# Shaping a minibinder for a response regulator receiver domain

Target sequence: MLKSICIVDDSSIFLFTAEKMISFLNLAEEVITFKNGEEALTYFKNLKNNEQQFPDLTLLDINMPKMNGWEFLEALKELSIKALNIYIVSSSVDPTDIEKSNMYDVLNGYLYKPLSPEILREVIENCN

Starting binder sequence: SLEEVYKKFKKIEGKLSKEERENVSKFLKEVPEFLEENEDEGFDEEEKDQLYESADFLMEDLA

Backbone model:
Amino acid sequence: MLKSICIVDDSSIFLFTAEKMISFLNLAEEVITFKNGEEALTYFKNLKNNEQQFPDLTLLDINMPKMNGWEFLEALKELSIKALNIYIVSSSVDPTDIEKSNMYDVLNGYLYKPLSPEILREVIENCN
Amino acid sequence: SLEEVYKKFKKIEGKLSKEERENVSKFLKEVPEFLEENEDEGFDEEEKDQLYESADFLMEDLA
């Protein structure tokens, strides 16, 4: 069981189903959600500035308003925020998105929506 | 569709523990409540299918 999972996604349906699945399967103590990269980035900056623990796992959408997933990753890189477990979770099967994800060392993988319990358990096991 | 998800639940519910049946039943009841409460967001069919597909995944994992 993780202490915290952060989900950054503008889809209310995805947030709802992911939160319920995590709760039902007892996978984390806390789930923290943001509907865009800008709000998530503010949260991560605050944690860094106060020397607080980052979420154990972050599930990151690509297509979001204000700050998309790629822009969020660039901001983390510029802030030298390291030692994260971040997975992209997207409906996109575009090979260029997959190739672009390989350019970010902070990313642990690329997952497709919807998430299965099997995949979610595997991701959580890899967070150690 | 939600109706198809309920039919699948009824087929497998005998294989689930009491706690599992209660959890799935609660989740399935919350789906239409969530959709009604967020009706103004204008969910398209693809978004709703993700919701139903997630429910299917959960049931298949348990069964």

The target is a response regulator receiver domain-containing protein from Flavobacteriaceae, possibly just one domain of it. Its site is a largely hydrophobic surface formed by Ile13, Phe16, Thr17, Phe24, Leu25 and the stretch from Pro114 to Pro117, accompanied by Ser12 and the positively charged Lys20, Lys35 and Arg121. The 63-residue binder meets it with its second and third helices and the loop between them.

Every structure and outcome here is a computational prediction, and none comes from an experiment. Each step makes one or more replacements in the template, meaning the best binder so far.

## Step 1

Q: Binder Phe43, in the loop, rests against target Ser12 and Ile13. Binder Asp61 touches target Pro117 and forms a salt bridge with Arg121. What do F43L and D61E do together?

A: The design ranks far worse, and the template stays. The binder can no longer be placed reliably on the target. A smaller loop side chain or a longer acid could be responsible, but their effects cannot be separated.

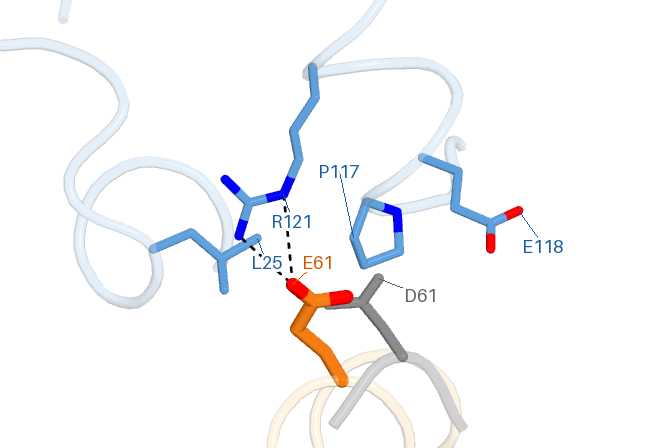
D61E beside target Leu25, Pro117, Glu118 and Arg121, with the old side chain gray, the new one orange and target residues blue. Here and below, any dashes link polar atoms that lie close in one sampled model; only those that persist from model to model count as bonds in the text.

## Step 2

Q: What if D61Y alone puts an aromatic ring where the acid meets target Pro117 and Arg121?

A: It ranks better and becomes the template. Tyr61 lies against target Leu25, Pro117 and Glu118 and hydrogen-bonds to Arg121. The broader packing, with a polar link retained, probably outweighs the lost salt bridge.

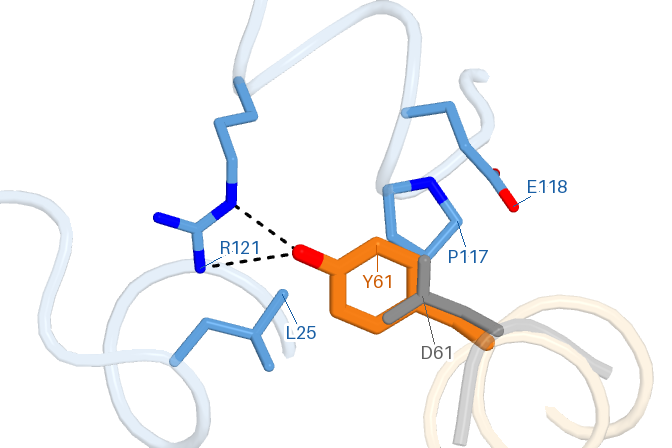
D61Y with target Leu25, Pro117, Glu118 and Arg121.

## Step 3

Q: Binder Asn23, in helix 2, touches target Phe24. How does N23K fare?

A: The ranking is about level, so the template stays. Lys23 still touches Phe24, apparently serving much as asparagine does. Binder Gln50 gains a hydrogen bond to target Ser91, and binder Leu51 reaches target Thr17, without evident benefit.

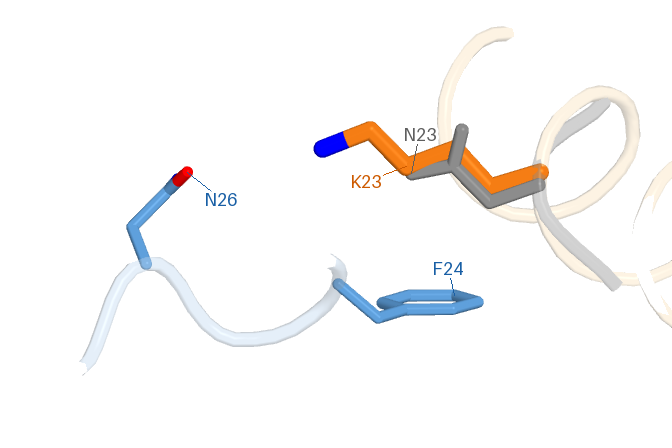
N23K with target Phe24 and Asn26.

## Step 4

Q: Binder Glu41, in helix 2, hydrogen-bonds to target Ser12 and pairs with Lys35. Binder Leu51, in helix 3, sits against target Ile13 and Phe16. What follows from E41N with L51E?

A: This pair ranks far worse and is dropped. No dependable bound arrangement emerges. Pressing a charge against hydrophobic residues is probably costly, though removing the acid at 41 may also contribute.

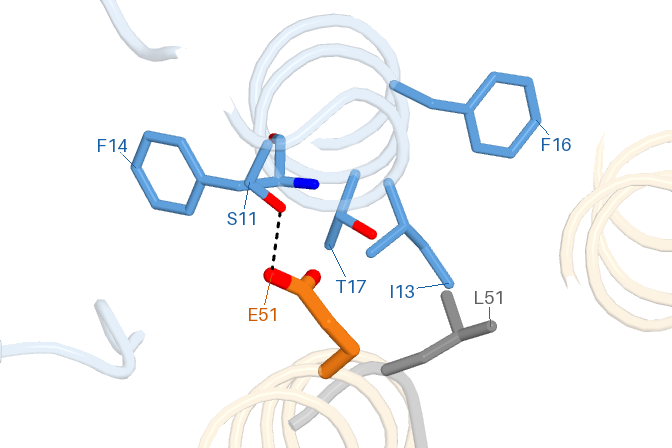
L51E with target Ser11, Ile13, Phe14, Phe16 and Thr17.

## Step 5

Q: Binder Leu51 contacts target Ile13 and Phe16, while binder Phe57 lies along target Pro114, Leu115, Ser116 and Pro117. What about L51W with F57M?

A: The result ranks worse than the template. Trp51 touches target Ile13 and Thr17, and Met57 keeps only Pro114 and Ser116. Contacts shift elsewhere too: target Phe16 exchanges binder Phe27 for Glu30 and Val31, and binder Leu58 leaves target Leu25. The bulky tryptophan may displace the helices, or methionine may cover the target loop less well than a ring.

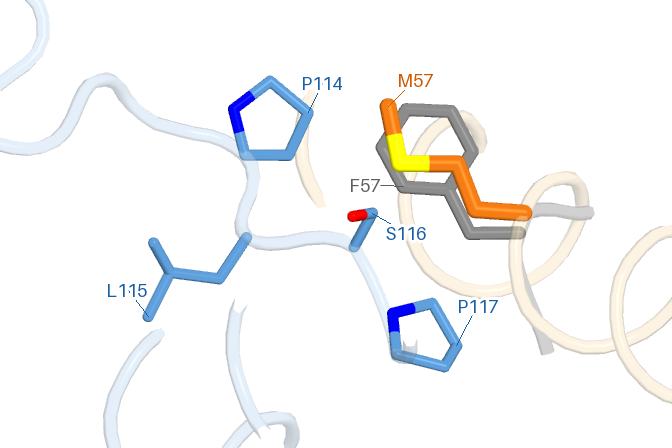
F57M with target Pro114, Leu115, Ser116 and Pro117.

## Step 6

Q: L51G removes the side chain facing target Ile13 and Phe16. Y61L replaces the tyrosine that meets target Leu25, Pro117, Glu118 and Arg121. Where does the combination land?

A: It ranks far worse and is set aside. Gly51 only grazes target Ile13 and Thr17, while Leu61 keeps Leu25 and Pro117 but loses Glu118 and the hydrogen bond. Both replacements plausibly cost packing, and glycine may also loosen helix 3.

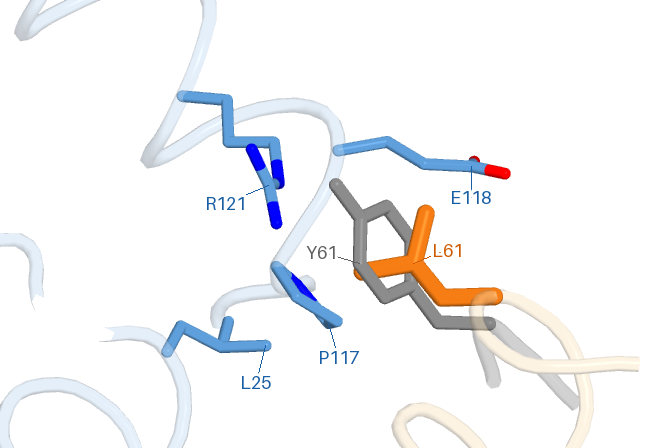
Y61L with target Leu25, Pro117, Glu118 and Arg121.

## Step 7

Q: Binder Val31, in helix 2, makes only glancing contact with target Phe16. Does V31D matter?

A: Yes, it ranks far worse, leaving the template unchanged. The binder's placement becomes uncertain, so there are no contacts to interpret. A likely explanation is that aspartate would have to shed water beside an aromatic ring and the binder's own hydrophobic residues.

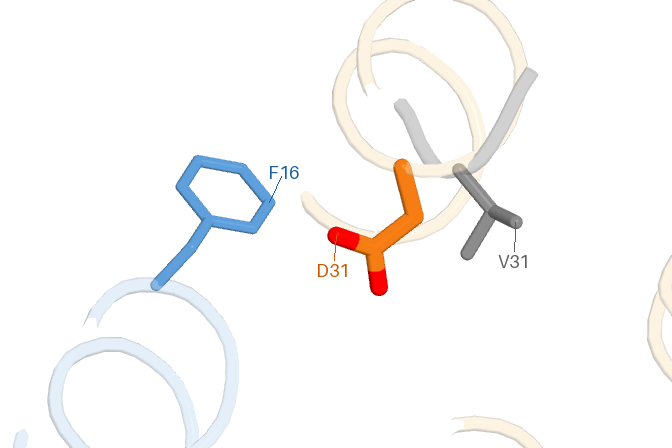
V31D with target Phe16.

## Step 8

Q: Binder Glu30 forms a salt bridge with target Lys20, and its neighbour Val31 brushes target Phe16. What comes of E30D with V31I?

A: The pair ranks better, and both enter the template. Asp30 keeps the salt bridge and also nestles against target Phe16 and Lys20. Ile31 still only brushes Phe16, and binder Lys26 comes near the like-charged target Lys20. A closer fit around Phe16 may explain the gain, but neither replacement can be credited alone.

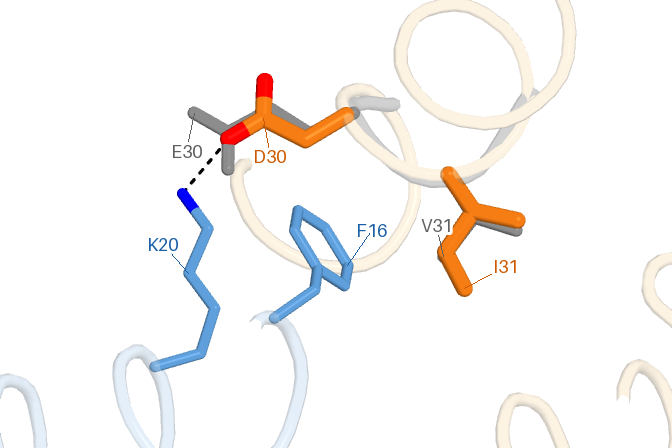
E30D and V31I with target Phe16 and Lys20.

## Step 9

Q: Binder Tyr61 covers target Leu25, Pro117 and Glu118 and hydrogen-bonds to Arg121. How does Y61M compare?

A: Methionine ranks worse, so tyrosine stays. Met61 covers the same residues but lacks the bond to Arg121, and binder Phe57 loses target Leu115. This suggests that tyrosine's hydroxyl, its rigid ring or both add something beyond hydrophobic contact.

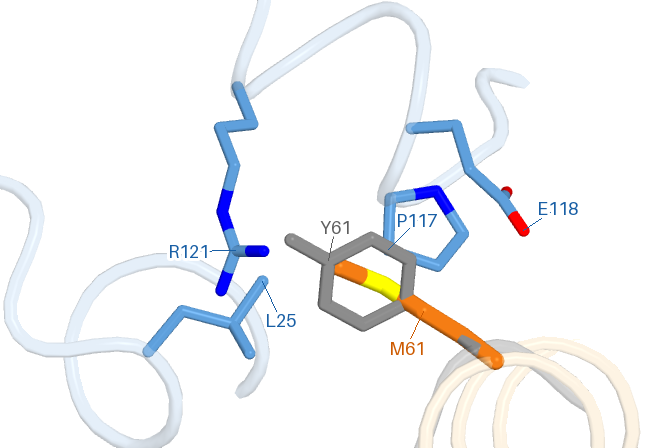
Y61M with target Leu25, Pro117, Glu118 and Arg121.

## Step 10

Q: Binder Lys10, in helix 1, has no lasting contact with the target. What does K10R change?

A: Very little: it ranks about the same and is not kept. Arg10 has no steady partner on the target either, and the charge is conserved, which probably explains the tie.

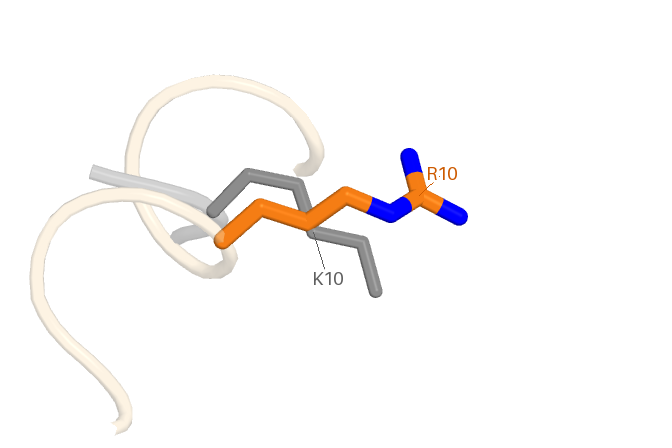
K10R, with no target residue near enough to draw.

## Step 11

Q: Binder Leu58, in helix 3, leans on target Leu25. What happens with L58F?

A: The design ranks roughly even with the template, which stays. Phe58 reaches target Phe24 as well as Leu25, and binder Lys26 also meets Phe24, but binder Phe57 loses target Leu115. The gains and the loss may cancel.

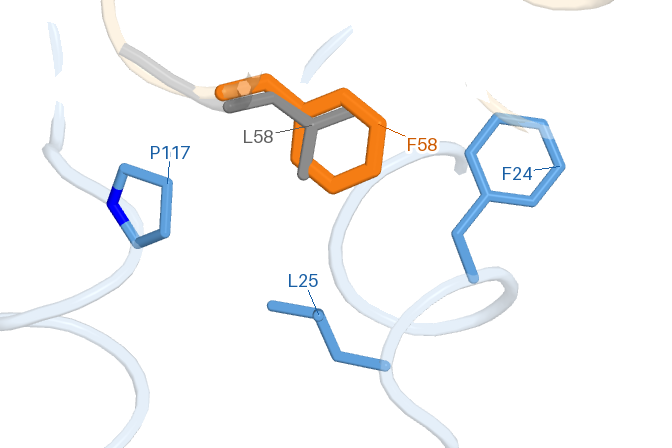
L58F with target Phe24, Leu25 and Pro117.

## Step 12

Q: Binder Glu41 has a hydrogen bond to target Ser12 and a salt bridge to Lys35. What is the effect of E41G?

A: It ranks worse and is discarded. Gly41 makes no persistent contact with the target. The missing polar links are the likely cause, although added backbone flexibility could play a part.

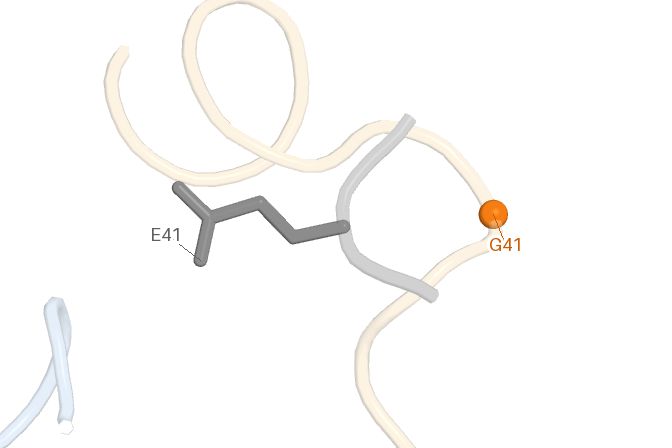
E41G, with the old binder laid onto the new pose and no target residue near enough to draw.

## Step 13

Q: Binder Asp30 sits against target Phe16 and Lys20, pairing with the lysine's charge. How does the neutral replacement D30Q do?

A: The ranking hardly moves, and Asp30 remains. Gln30 touches target Phe16 and hydrogen-bonds to Lys20, while binder Lys26 leaves that lysine's vicinity and meets target Phe24. A hydrogen bond seems able to substitute for the salt bridge, perhaps helped by reduced repulsion.

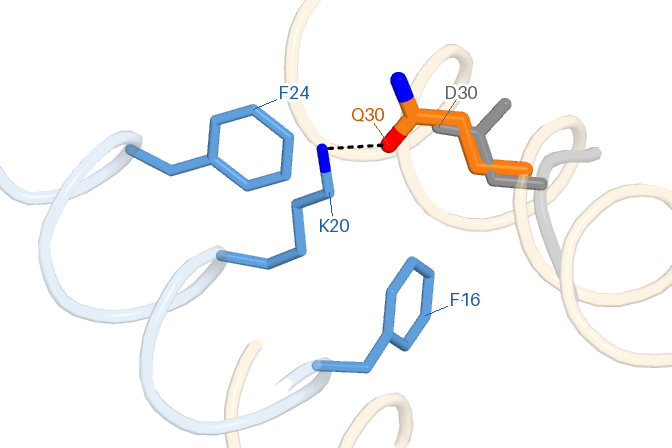
D30Q with target Phe16, Lys20 and Phe24.

## Step 14

Q: Binder Ser54, in helix 3, touches target Thr17. What does the extra methyl group of S54T bring?

A: It ranks about the same, so serine stays. Thr54 keeps the same partner, suggesting that the methyl fits but finds little to add.

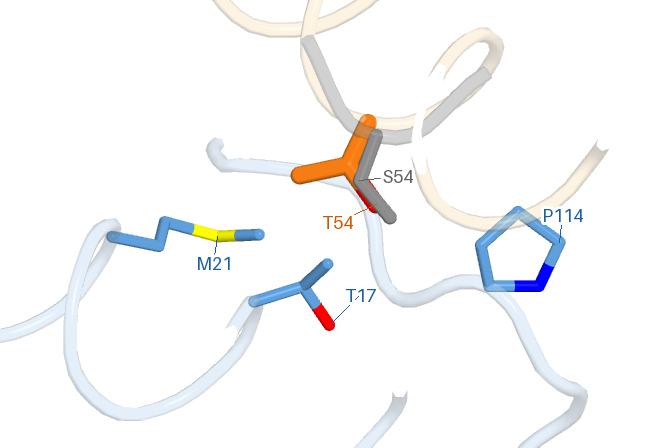
S54T with target Thr17, Met21 and Pro114.

## Step 15

Q: Binder Lys48, in helix 3, just skims target Ile13. What is the result of K48L?

A: This design ranks better and takes over as the template. Leu48 still only skims Ile13, so its own contacts do not explain the gain. Elsewhere, binder Ile31 settles onto target Phe16 and binder Leu58 onto target Phe24. Leucine may act indirectly, by adjusting how the helices sit.

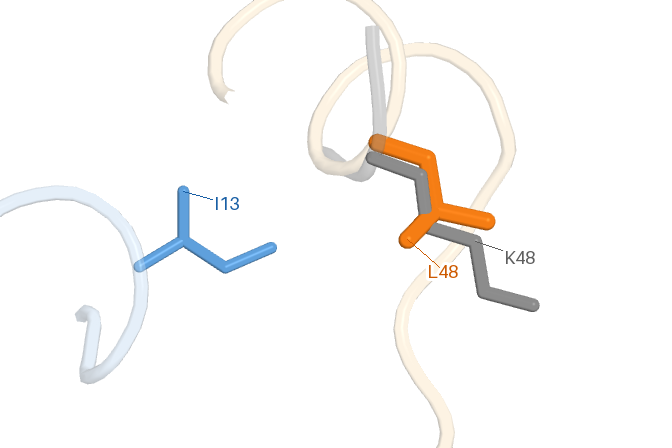
K48L with target Ile13.

## Step 16

Q: Binder Glu46, in helix 3, is marginally in contact with target Ser91. What if E46Q removes its charge?

A: The ranking is essentially unchanged, and the template stands. Gln46 is just as marginal, so this charge appears to matter little.

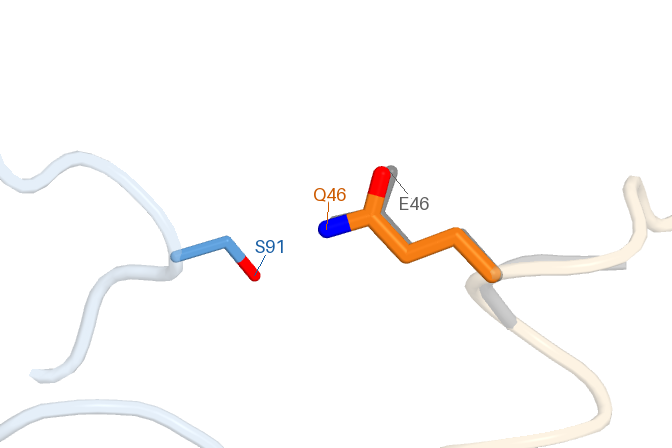
E46Q with target Ser91.

## Step 17

Q: Binder Asn23 touches target Phe24, while binder Pro32, also in helix 2, has no regular target partner. How do N23K and P32A fare together?

A: They rank worse and are not carried forward. Lys23 still touches Phe24, and Ala32 gains no partner. However, binder Phe27 loses target Phe16, and binder Glu41 loses target Ser12 and Lys35. Since N23K alone is neutral on an earlier template, suspicion falls on P32A: the proline may shape helix 2 to suit the site.

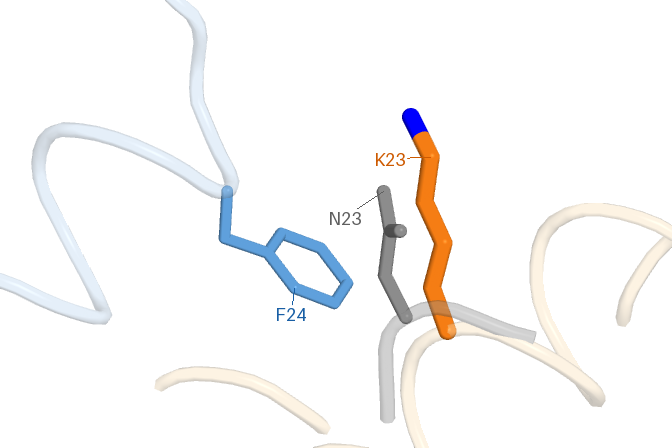
N23K with target Phe24.

## Step 18

Q: Now N23K, beside target Phe24, comes with Y61D, which replaces the tyrosine facing target Leu25, Pro117, Glu118 and Arg121. What happens?

A: The combination ranks worse, and the template holds. Lys23 keeps its contact, while Asp61 touches Pro117 and regains the salt bridge to Arg121 but gives up Leu25 and Glu118. Binder Gln50 and Phe57 pick up target Lys113 and Pro117, respectively. Given steps 2 and 3, losing the tyrosine is the likelier cause.

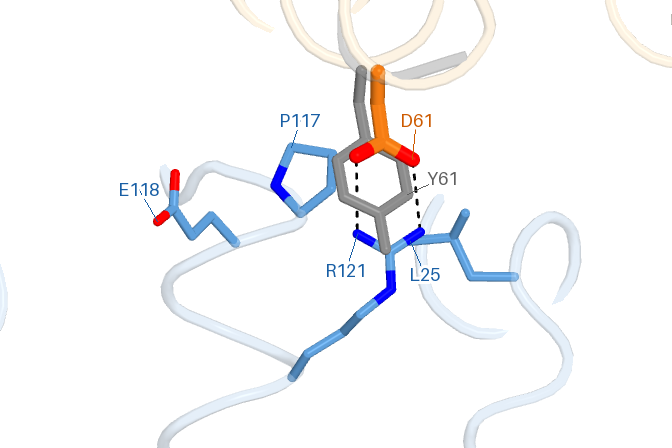
Y61D with target Leu25, Pro117, Glu118 and Arg121.

## The resulting design

The best design is the template from step 15. It carries E30D, V31I, K48L and D61Y, ranks far better than the start, and has a confidently predicted interface.

Final binder sequence: SLEEVYKKFKKIEGKLSKEERENVSKFLKDIPEFLEENEDEGFDEEELDQLYESADFLMEYLA

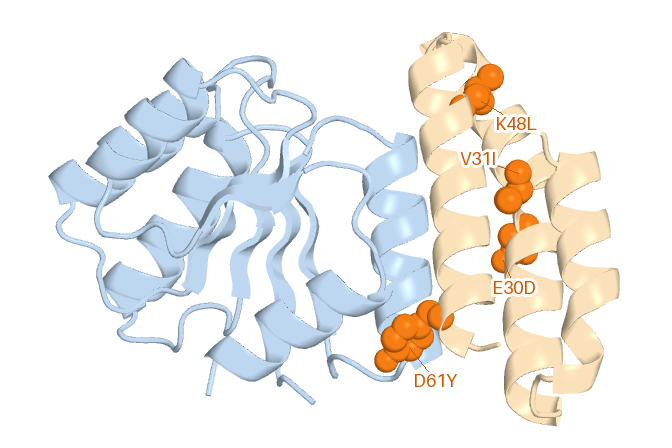
The final complex, with the target pale blue, the binder pale orange and side chains that differ from the start as orange spheres.

## What this target wants

The predictions favor a broad hydrophobic face. Binder Phe27, Ile31, Phe34, Phe43 and Leu51 cover the region around target Ile13 and Phe16. Binder Phe57 follows the target loop at Pro114, and binder Leu58 meets target Phe24 and Leu25. The case for these residues rests mostly on modelled contacts and paired replacements. Single replacements favor leucine over lysine at binder position 48, and tyrosine over aspartate or methionine at 61, where it combines packing with a hydrogen bond to target Arg121.

Among the binder's polar positions, the predictions favor glutamate at 41, facing target Ser12 and Lys35, and a partner for target Lys20 at 30, where aspartate and glutamine do similarly well. The conservative replacements at 10, 46 and 54, and phenylalanine at 58, make little difference.

They argue against an acid at binder position 31 and glycine at 41. With less certainty, because the replacements come in pairs, they also discourage glutamate, glycine or tryptophan at 51, giving up the rings at 43 and 57, and removing Pro32.